# Tuning a nanobody against a Streptomyces RidA family protein

The starting design is a 112-residue nanobody that finds no reliable docking position on its target, a RidA family protein from Streptomyces. All structures and binding effects described here are computed, and none has been measured.

Target sequence: MPSTLGRVRSVGRGFRAEVVSGHTRTLYCSGQTAMDAEGKPQHEGDMAAQLALSLDNLEAVLGEAGMSLANLVRLNVYTTDVDRLFPHYGVLAARLGAAGVAPATTMLGVARLAVPGQLVELEGTAVA

Starting nanobody: EVQLVESGGGLVQAGGSLRLSCVASGINIENHYLAWYRQPPGNERDWVATITRDKIQYADSVKGRFTVSRDNAKNTLYLQMNSLEPEDTATYYCWDFFTEIWGQGTLVTVSS

In silico complex, binder last:
């Protein structure tokens, strides 16, 4: 019998960890920022819009691999301003929750992202 | 187990006030970043306010009318809502950033 993808989540002392088993493919995504299809930065100065587009772009990369947000097991969130991001992060969390996933997540403040004007970058790891 | 439980919702006339509570268990809210969100009927969840260790931030649509506070001794987050408008009608959720846990929500209905 083929095995079902196994995901075991531990929530000890407020920390989340995930053991993944039974998967046959692992997708490592390059960081996604608020770029259009031609690689042009969008939504300068608008953290909410940049976060939304960054997640849309991550979802598109997952889709090219035959995956969706539900396949995410790890998410790194990089931002130039954690305080500005916090008001909008719950919207991201709600989108992931609607997809039935709560990946192991790290958020870090960074001095700059590689492309001027970008405020947030999402790095995903997914399995299937 | 971490839980967030909202209460205090109900029916109120426009111009009225309500205070929502979010009682936390399994965490010490003093050390956590907490937020209120709301989901109007048939719409997506919108940010309302965030309280961190250092600051409180509000969505523009509620500034001056809503106030976030917490009572560390009761491990409870509050949302005081004044000058309510029909557009404030929504299910209100509290959310903890570090655990990413949502409460189940409390319904606020503002009648004209």
């Amino acid at each position: 019998m083929p095995s079902t993808l196994g995901r075991v989540r531990s929530v000890g002392r407020g920390f989340r960890a995930e053991v993944v088993s039974g998967h046959t493919r692992t997708l490592y995504c390059s960081g996604q920022t608020a770029m259009d299809a031609e690689g042009k930065p969008q939504h300068e100065g608008d953290m909410a819009a940049q976060l939304a587009l960054s997640l849309d772009n991550l979802e598109a990369v997952l889709g090219e691999a035959g995956m969706s947000l539900a396949n995410l097991v790890r998410l790194n969130v990089y931002t130039t301003d954690v305080d500005r991001l916090f008001p909008h992060y719950g919207v991201l969390a709600a989108r992931l929750g609607a997809a039935g996933v709560a990946p192991a997540t790290t958020m870090l403040g960074v001095a700059r992202l590689a492309v001027p004007g970008q405020l947030v970058e999402l790095e995903g790891t997914a399995v299937a | 187990e971490v839980q967030l439980v909202e209460s205090g919702g109900g029916l109120v006339q426009a111009g009225g006030s309500l205070r929502l509570s979010c009682v936390a268990s399994g965490i010490n809210i003093e050390n956590h970043y907490l937020a209120w969100y709301r989901q109007p009927p048939g719409n997506e969840r919108d940010w309302v306010a965030t309280i961190t260790r250092d600051k409180i931030q509000y969505a523009d649509s509620v500034k001056g009318r809503f106030t976030v506070s917490r009572d560390n001794a009761k491990n409870t987050l509050y949302l005081q809502m004044n000058s309510l408008e029909p557009e404030d009608t929504a299910t209100y959720y509290c959310w903890d950033f570090f655990t990413e846990i949502w409460g189940q929500g409390t319904l606020v209905t503002v009648s004209s």

Numbering runs sequentially along each chain, without an antibody scheme. Each step mutates the incumbent, the best design so far, and is compared with it.

## Step 1: Positions 95 and 97

Two CDR3 aromatics change, W to I at position 95 and F to I at position 97. Neither has assignable contacts yet. The variant scores below the starting design, which remains the incumbent. It also lacks a reliable pose, so contacts cannot explain the difference.

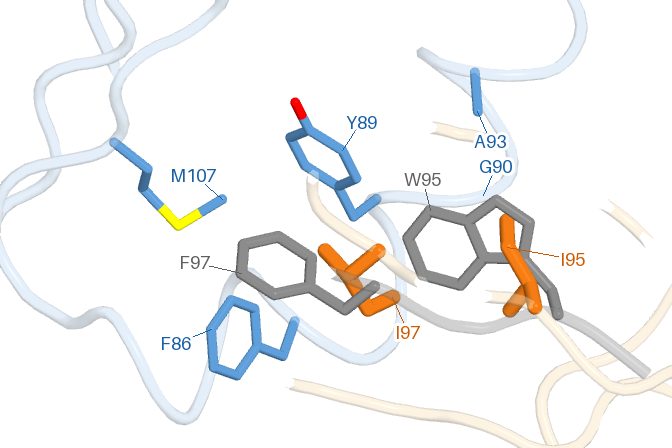
Binder W to I at 95 and F to I at 97 near target F86, Y89, G90, A93 and M107, with old side chains gray, new ones orange and target residues blue. Throughout, dashed lines are the polar contacts of just the one model drawn; the text counts only contacts that most of the models share.

## Step 2: Positions 32 and 33

In CDR1, the mutations are H to R at position 32 and Y to I at position 33, again with no known contacts beforehand. Predicted binding is improved, and both are kept.

A defined pose now emerges. R32 rests against target G14 and hydrogen bonds to its backbone, while I33 packs against target F86. Arginine suits an exposed loop backbone and isoleucine an aromatic face, so the pair plausibly anchors both regions, though their contributions cannot be separated.

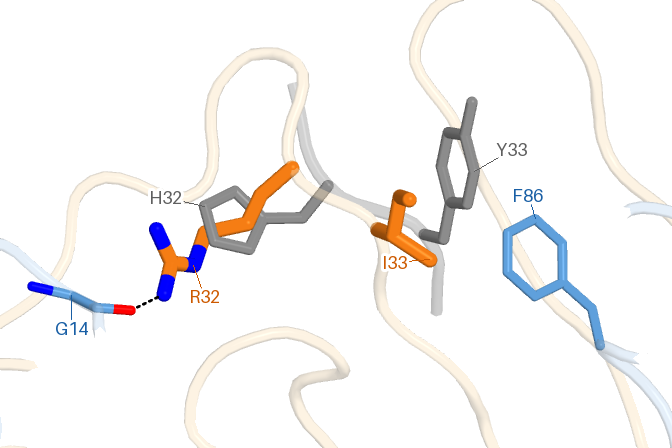
Binder H to R at 32 and Y to I at 33, with target G14 and F86.

## Step 3: Positions 97 and 99

This step combines F to I at position 97 with T to E at position 99, both in CDR3. F97 lies against target F86, Y89 and M107. T99 touches target V11 and G14, and its backbone hydrogen bonds to target R16.

The pair underperforms in silico and is dropped. The pose becomes uncertain, perhaps because hydrophobic contact shrinks just as a negative charge arrives beside binder E100.

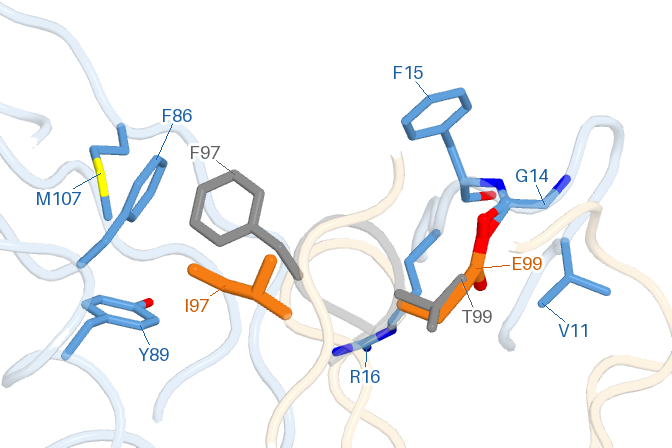
Binder F to I at 97 and T to E at 99, with target V11, G14, F15, R16, F86, Y89 and M107.

## Step 4: Position 27

The mutation is I to V at position 27, a CDR1 residue that only grazes target G14. Predicted binding is essentially unchanged, and I27 stays. Valine makes the same glancing contact, suggesting that the extra carbon matters little here.

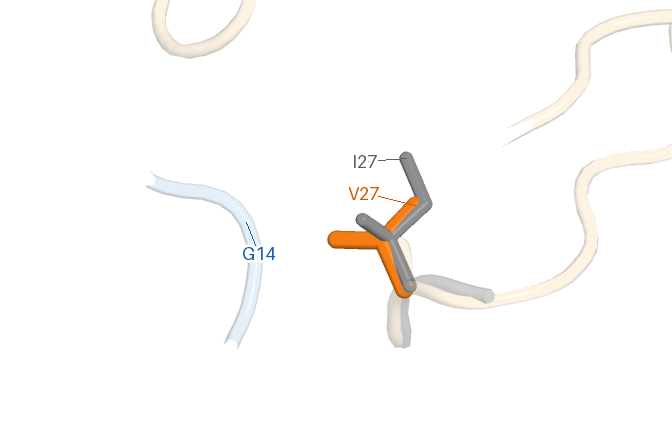
Binder I to V at 27, with target G14.

## Step 5: Positions 55 and 96

Next come K to E at position 55 in CDR2 and D to Y at position 96 in CDR3. K55 lies against target D83 and forms a salt bridge with it, whereas binder D96 has no persistent target contact.

The mutations are predicted to destabilize the complex and are discarded. No dependable pose remains. Placing a carboxylate opposite an aspartate is a likely cause, although the bulky tyrosine could also disturb CDR3.

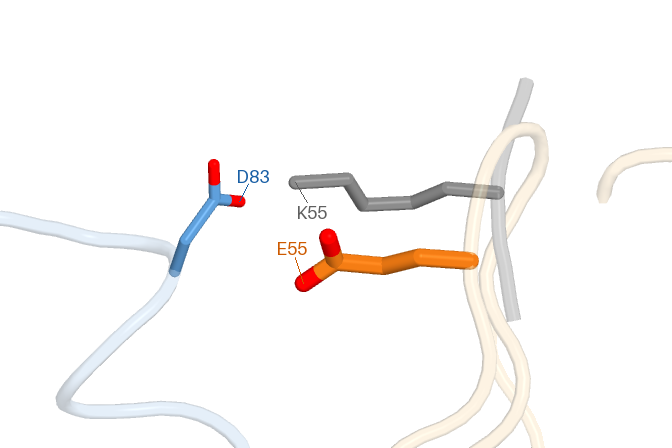
Binder K to E at 55, with target D83.

## Step 6: Positions 95 and 101

CDR3 receives W to Y at position 95 and I to A at position 101. W95 covers target Y89, G90 and A93, while I101 brushes target V11.

This variant scores below the incumbent, which stands, and its placement is unreliable. Glycine and alanine leave a flat patch on the target helix, which a broad indole may cover better than tyrosine does. The loss of I101 could contribute too.

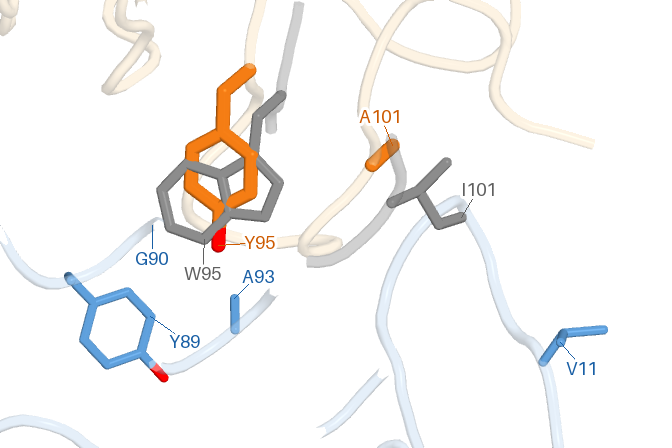
Binder W to Y at 95 and I to A at 101, with target V11, Y89, G90 and A93.

## Step 7: Position 99

Here the only mutation is T to D at position 99, where threonine touches target V11 and G14 and makes a backbone hydrogen bond to target R16. Predicted binding is reduced, so T99 stays. The model no longer settles on a pose. A short, charged side chain may fit poorly against these nonpolar neighbors, even with an arginine nearby.

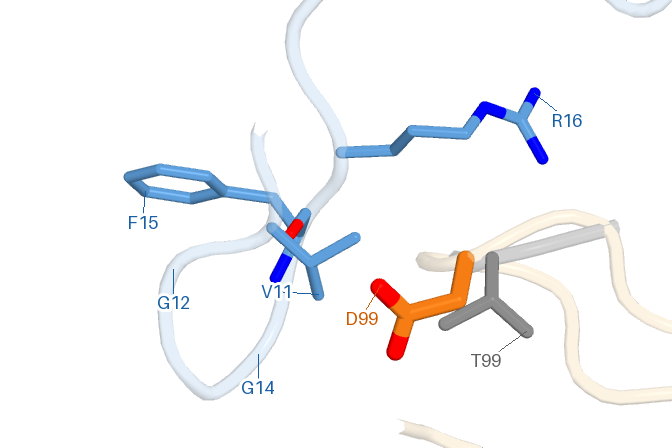
Binder T to D at 99, with target V11, G12, G14, F15 and R16.

## Step 8: Position 99

The same threonine, beside target V11, G14 and R16, now changes from T to H at position 99. Histidine underperforms in silico and is set aside, again without a trustworthy pose. Since it is largely neutral, negative charge cannot be the whole explanation at this position. In this incumbent, threonine's compact shape may simply fit the target loop better.

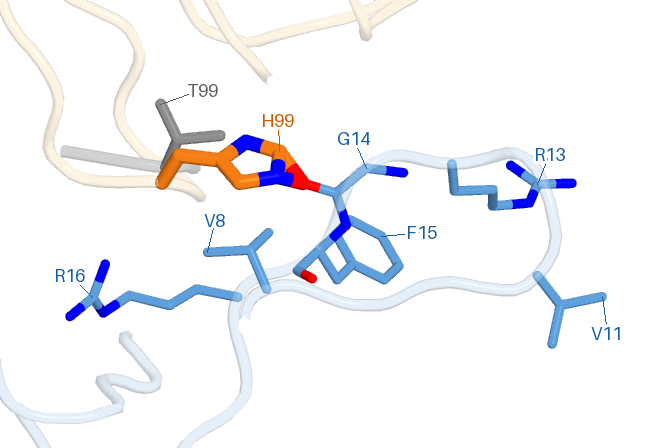
Binder T to H at 99, with target V8, V11, R13, G14, F15 and R16.

## Step 9: Positions 97, 99 and 100

The mutations are F to I at position 97, T to E at position 99 and E to Y at position 100. F97 contacts target F86, Y89 and M107, and T99 contacts target V11, G14 and R16. E100 lies against target R16, salt bridges to it and hydrogen bonds to target Y89.

The combination is predicted to stabilize the complex and becomes the incumbent.

Y100 hydrogen bonds to target Y89 and T105 and packs among target A93, L96, A102, P103 and T105. E99 takes over the pairing with target R16, hydrogen bonds to its backbone and also salt bridges to target R9. I97 keeps target F86 and Y89 but loses M107. Binder F98 shifts from target F15 toward T105 and the R16 backbone, while binder R32 picks up target F15.

Only Y100 distinguishes this variant from step 3, so it makes the difference in this background. Its ring probably fills a largely hydrophobic pocket, while removing the neighboring acid may make E99 acceptable.

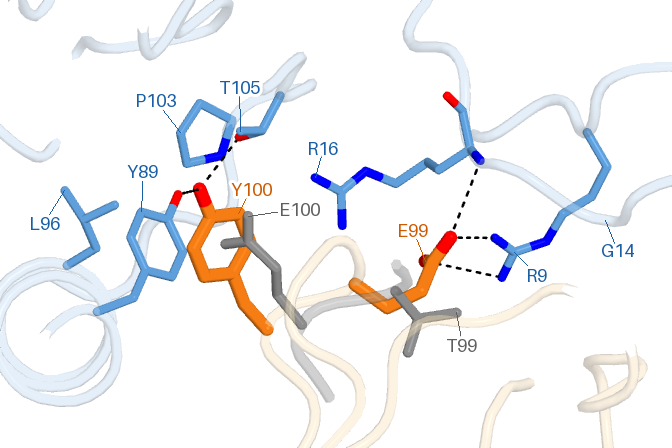
Binder T to E at 99 and E to Y at 100, with target R9, G14, R16, Y89, L96, P103 and T105.

## Step 10: Positions 32, 50 and 100

All three CDRs change: R to V at position 32, T to L at position 50 and Y to E at position 100. R32 contacts target F15 and the G14 backbone, T50 touches target F86, and Y100 occupies the pocket between target Y89 and T105.

The variant scores far below the incumbent and is rejected. It has no credible pose. Valine cannot supply arginine's side-chain hydrogen bond, and E100 restores the adjacent acids of step 3. Either could hurt, and the effect of L50 is unresolved.

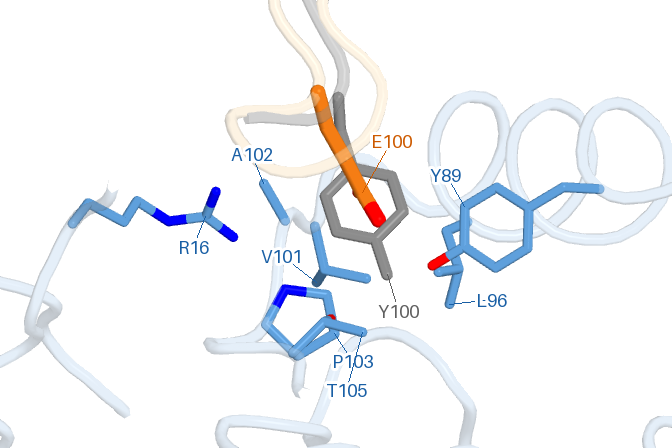
Binder Y to E at 100, with target R16, Y89, L96, V101, A102, P103 and T105.

## Step 11: Position 98

The mutation is F to L at position 98 in CDR3. F98 lies against target T105 and M107, with a backbone hydrogen bond to target R16. Leucine outperforms it in silico and is carried forward.

L98 retains only the M107 contact, but binder Y100 now packs against target Y89 as well. The smaller side chain may let the tyrosine seat better, which would explain a gain despite the lost contacts.

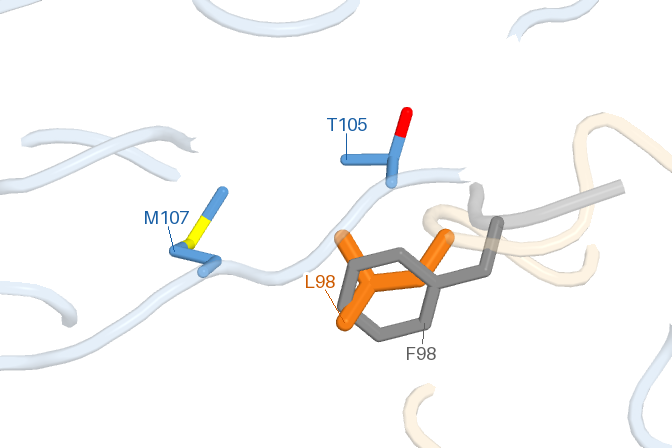
Binder F to L at 98, with target T105 and M107.

## Step 12: Positions 50 and 53

CDR2 takes T to I at position 50 and R to P at position 53. T50 touches target F86, and R53 has no lasting target contact. Predicted binding is improved, giving a new incumbent with both mutations.

I50 still contacts target F86, P53 stays off the interface, and binder E99 loses its salt bridge to target R16. The contacts alone do not explain the gain. Isoleucine may better match the phenyl ring, or proline may stiffen the loop.

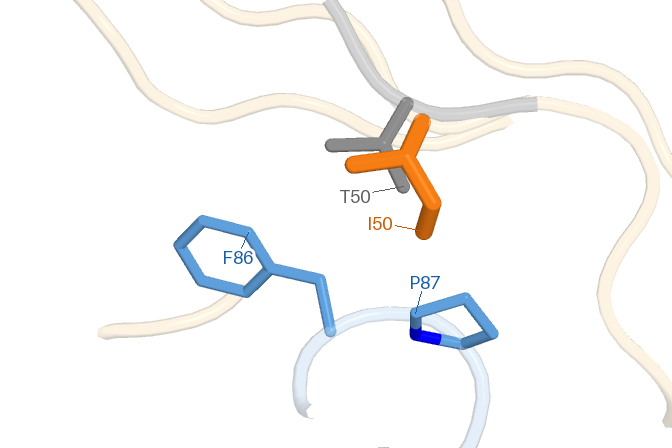
Binder T to I at 50, with target F86 and P87.

## Step 13: Positions 27 and 56

This step makes I to L at position 27 in CDR1 and I to L at position 56 in CDR2. I27 now rests on target G14, while I56 makes no regular target contact. The variant scores about level with the incumbent and is not adopted.

Both leucines behave like the residues they replace, suggesting that branching matters little here. Binder Y100 gains a backbone hydrogen bond to target R16, without evident benefit.

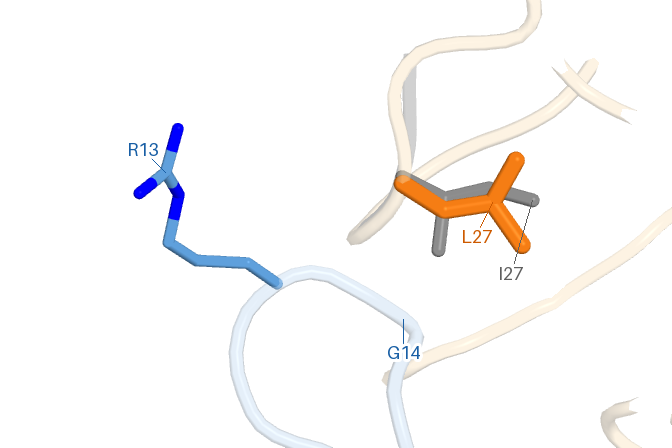
Binder I to L at 27, with target R13 and G14.

## Step 14: Positions 98 and 100

The CDR3 mutations are L to V at position 98 and Y to P at position 100. L98 touches target M107, and Y100 spans target Y89, A93, L96, A102, P103 and T105. Predicted binding is sharply reduced, and the incumbent holds.

V98 only skims target T105, and P100 scarcely reaches target A93. Binder E99 leans against target R16 but loses its backbone hydrogen bond to it. The emptied pocket is the likeliest cause, though valine's shorter reach and proline's backbone constraint may add to it.

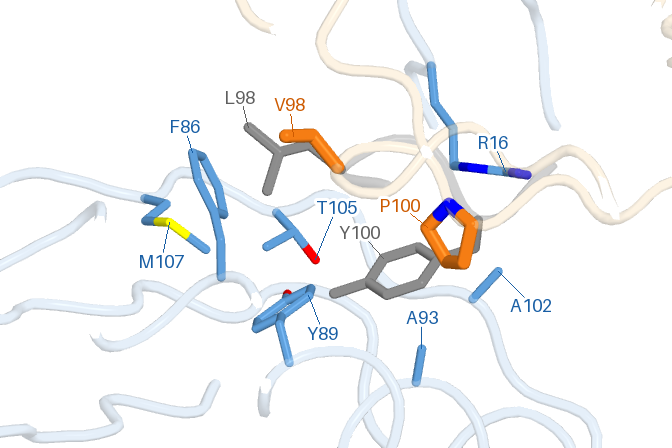
Binder L to V at 98 and Y to P at 100, with target R16, F86, Y89, A93, A102, T105 and M107.

## Step 15: Positions 27, 28 and 56

Here I to L at position 27 and I to L at position 56 are joined by N to T at position 28 in CDR1. Of the old residues, only I27 consistently touches the target, at G14. Predicted binding is about the same, so the incumbent stays.

L27 keeps that contact, T28 and L56 remain unengaged, and binder G26 gains a backbone-to-backbone hydrogen bond with target G14. This edge of the interface appears tolerant of conservative changes.

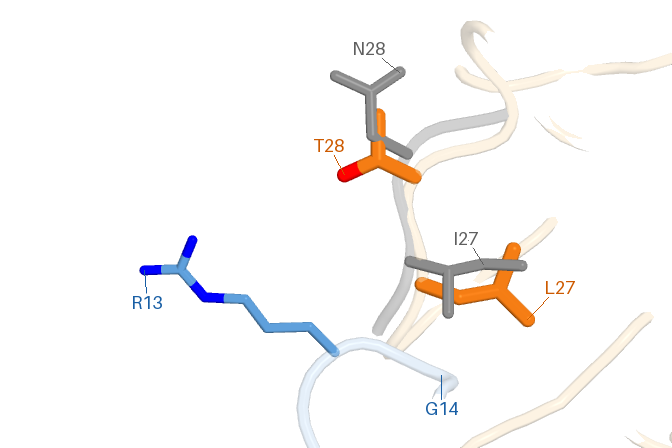
Binder I to L at 27 and N to T at 28, with target R13 and G14.

## Step 16: Positions 50 and 100

The mutations are I to A at position 50 and Y to E at position 100. I50 packs against target F86, while Y100 fills its pocket and hydrogen bonds to target Y89 and T105.

The pair is predicted to destabilize the complex severely and is discarded. The pose dissolves, as in step 10, which shares E100. That points toward the loss of tyrosine, although alanine probably also leaves target F86 less covered.

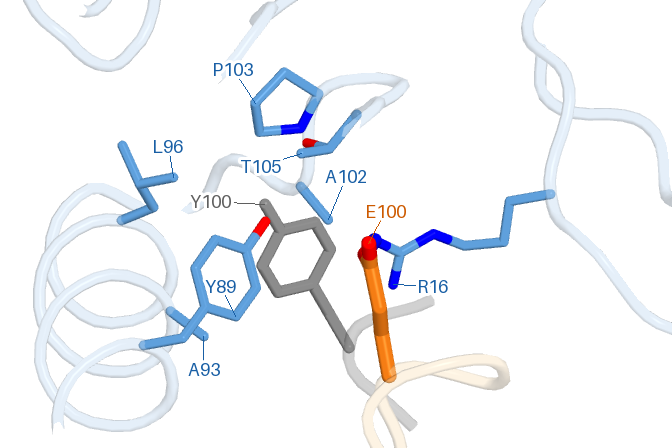
Binder Y to E at 100, with target R16, Y89, A93, L96, A102, P103 and T105.

## What the target wants

The best design comes from step 12 and carries the mutations of steps 2, 9, 11 and 12. It scores far above the start and has a confidently predicted interface.

Final nanobody: EVQLVESGGGLVQAGGSLRLSCVASGINIENRILAWYRQPPGNERDWVAIITPDKIQYADSVKGRFTVSRDNAKNTLYLQMNSLEPEDTATYYCWDILEYIWGQGTLVTVSS

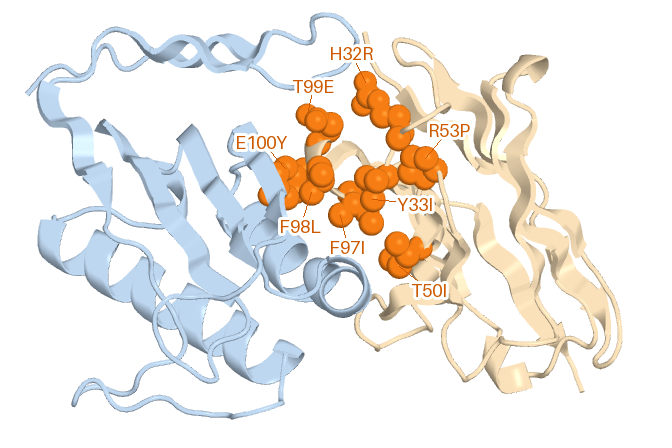
The whole final complex, with the target pale blue, the binder pale orange and side chains that differ from the start as orange spheres.

The predictions most clearly favor tyrosine at binder position 100, with its ring among target Y89, A93, L96, A102 and P103 and hydrogen bonds to target Y89 and T105. Next to it, they prefer leucine to phenylalanine at position 98, against target M107.

They also favor hydrophobic cover over the target's helical face. Binder I33, I50 and I97 gather around target F86 with help from binder T52, and binder W95 spans target Y89, G90 and A93. The framework contributes binder W47 against target P87 and binder Y37, which hydrogen bonds to the target G90 backbone.

At the margins, the favored partners are polar. Binder R32 hydrogen bonds to the backbone of target R13 and G14, binder E99 to that of target R16, and binder K55 and Q57 engage target D83. Positions 27, 28 and 56 tolerate the conservative changes tried.

The predictions argue against glutamate or proline at position 100, an acid facing target D83 and a smaller residue at position 95, although each was tried alongside other mutations. Position 99 depends on its neighbors: aspartate and histidine fare worse than threonine beside binder E100, and glutamate is favored only in the company of Y100.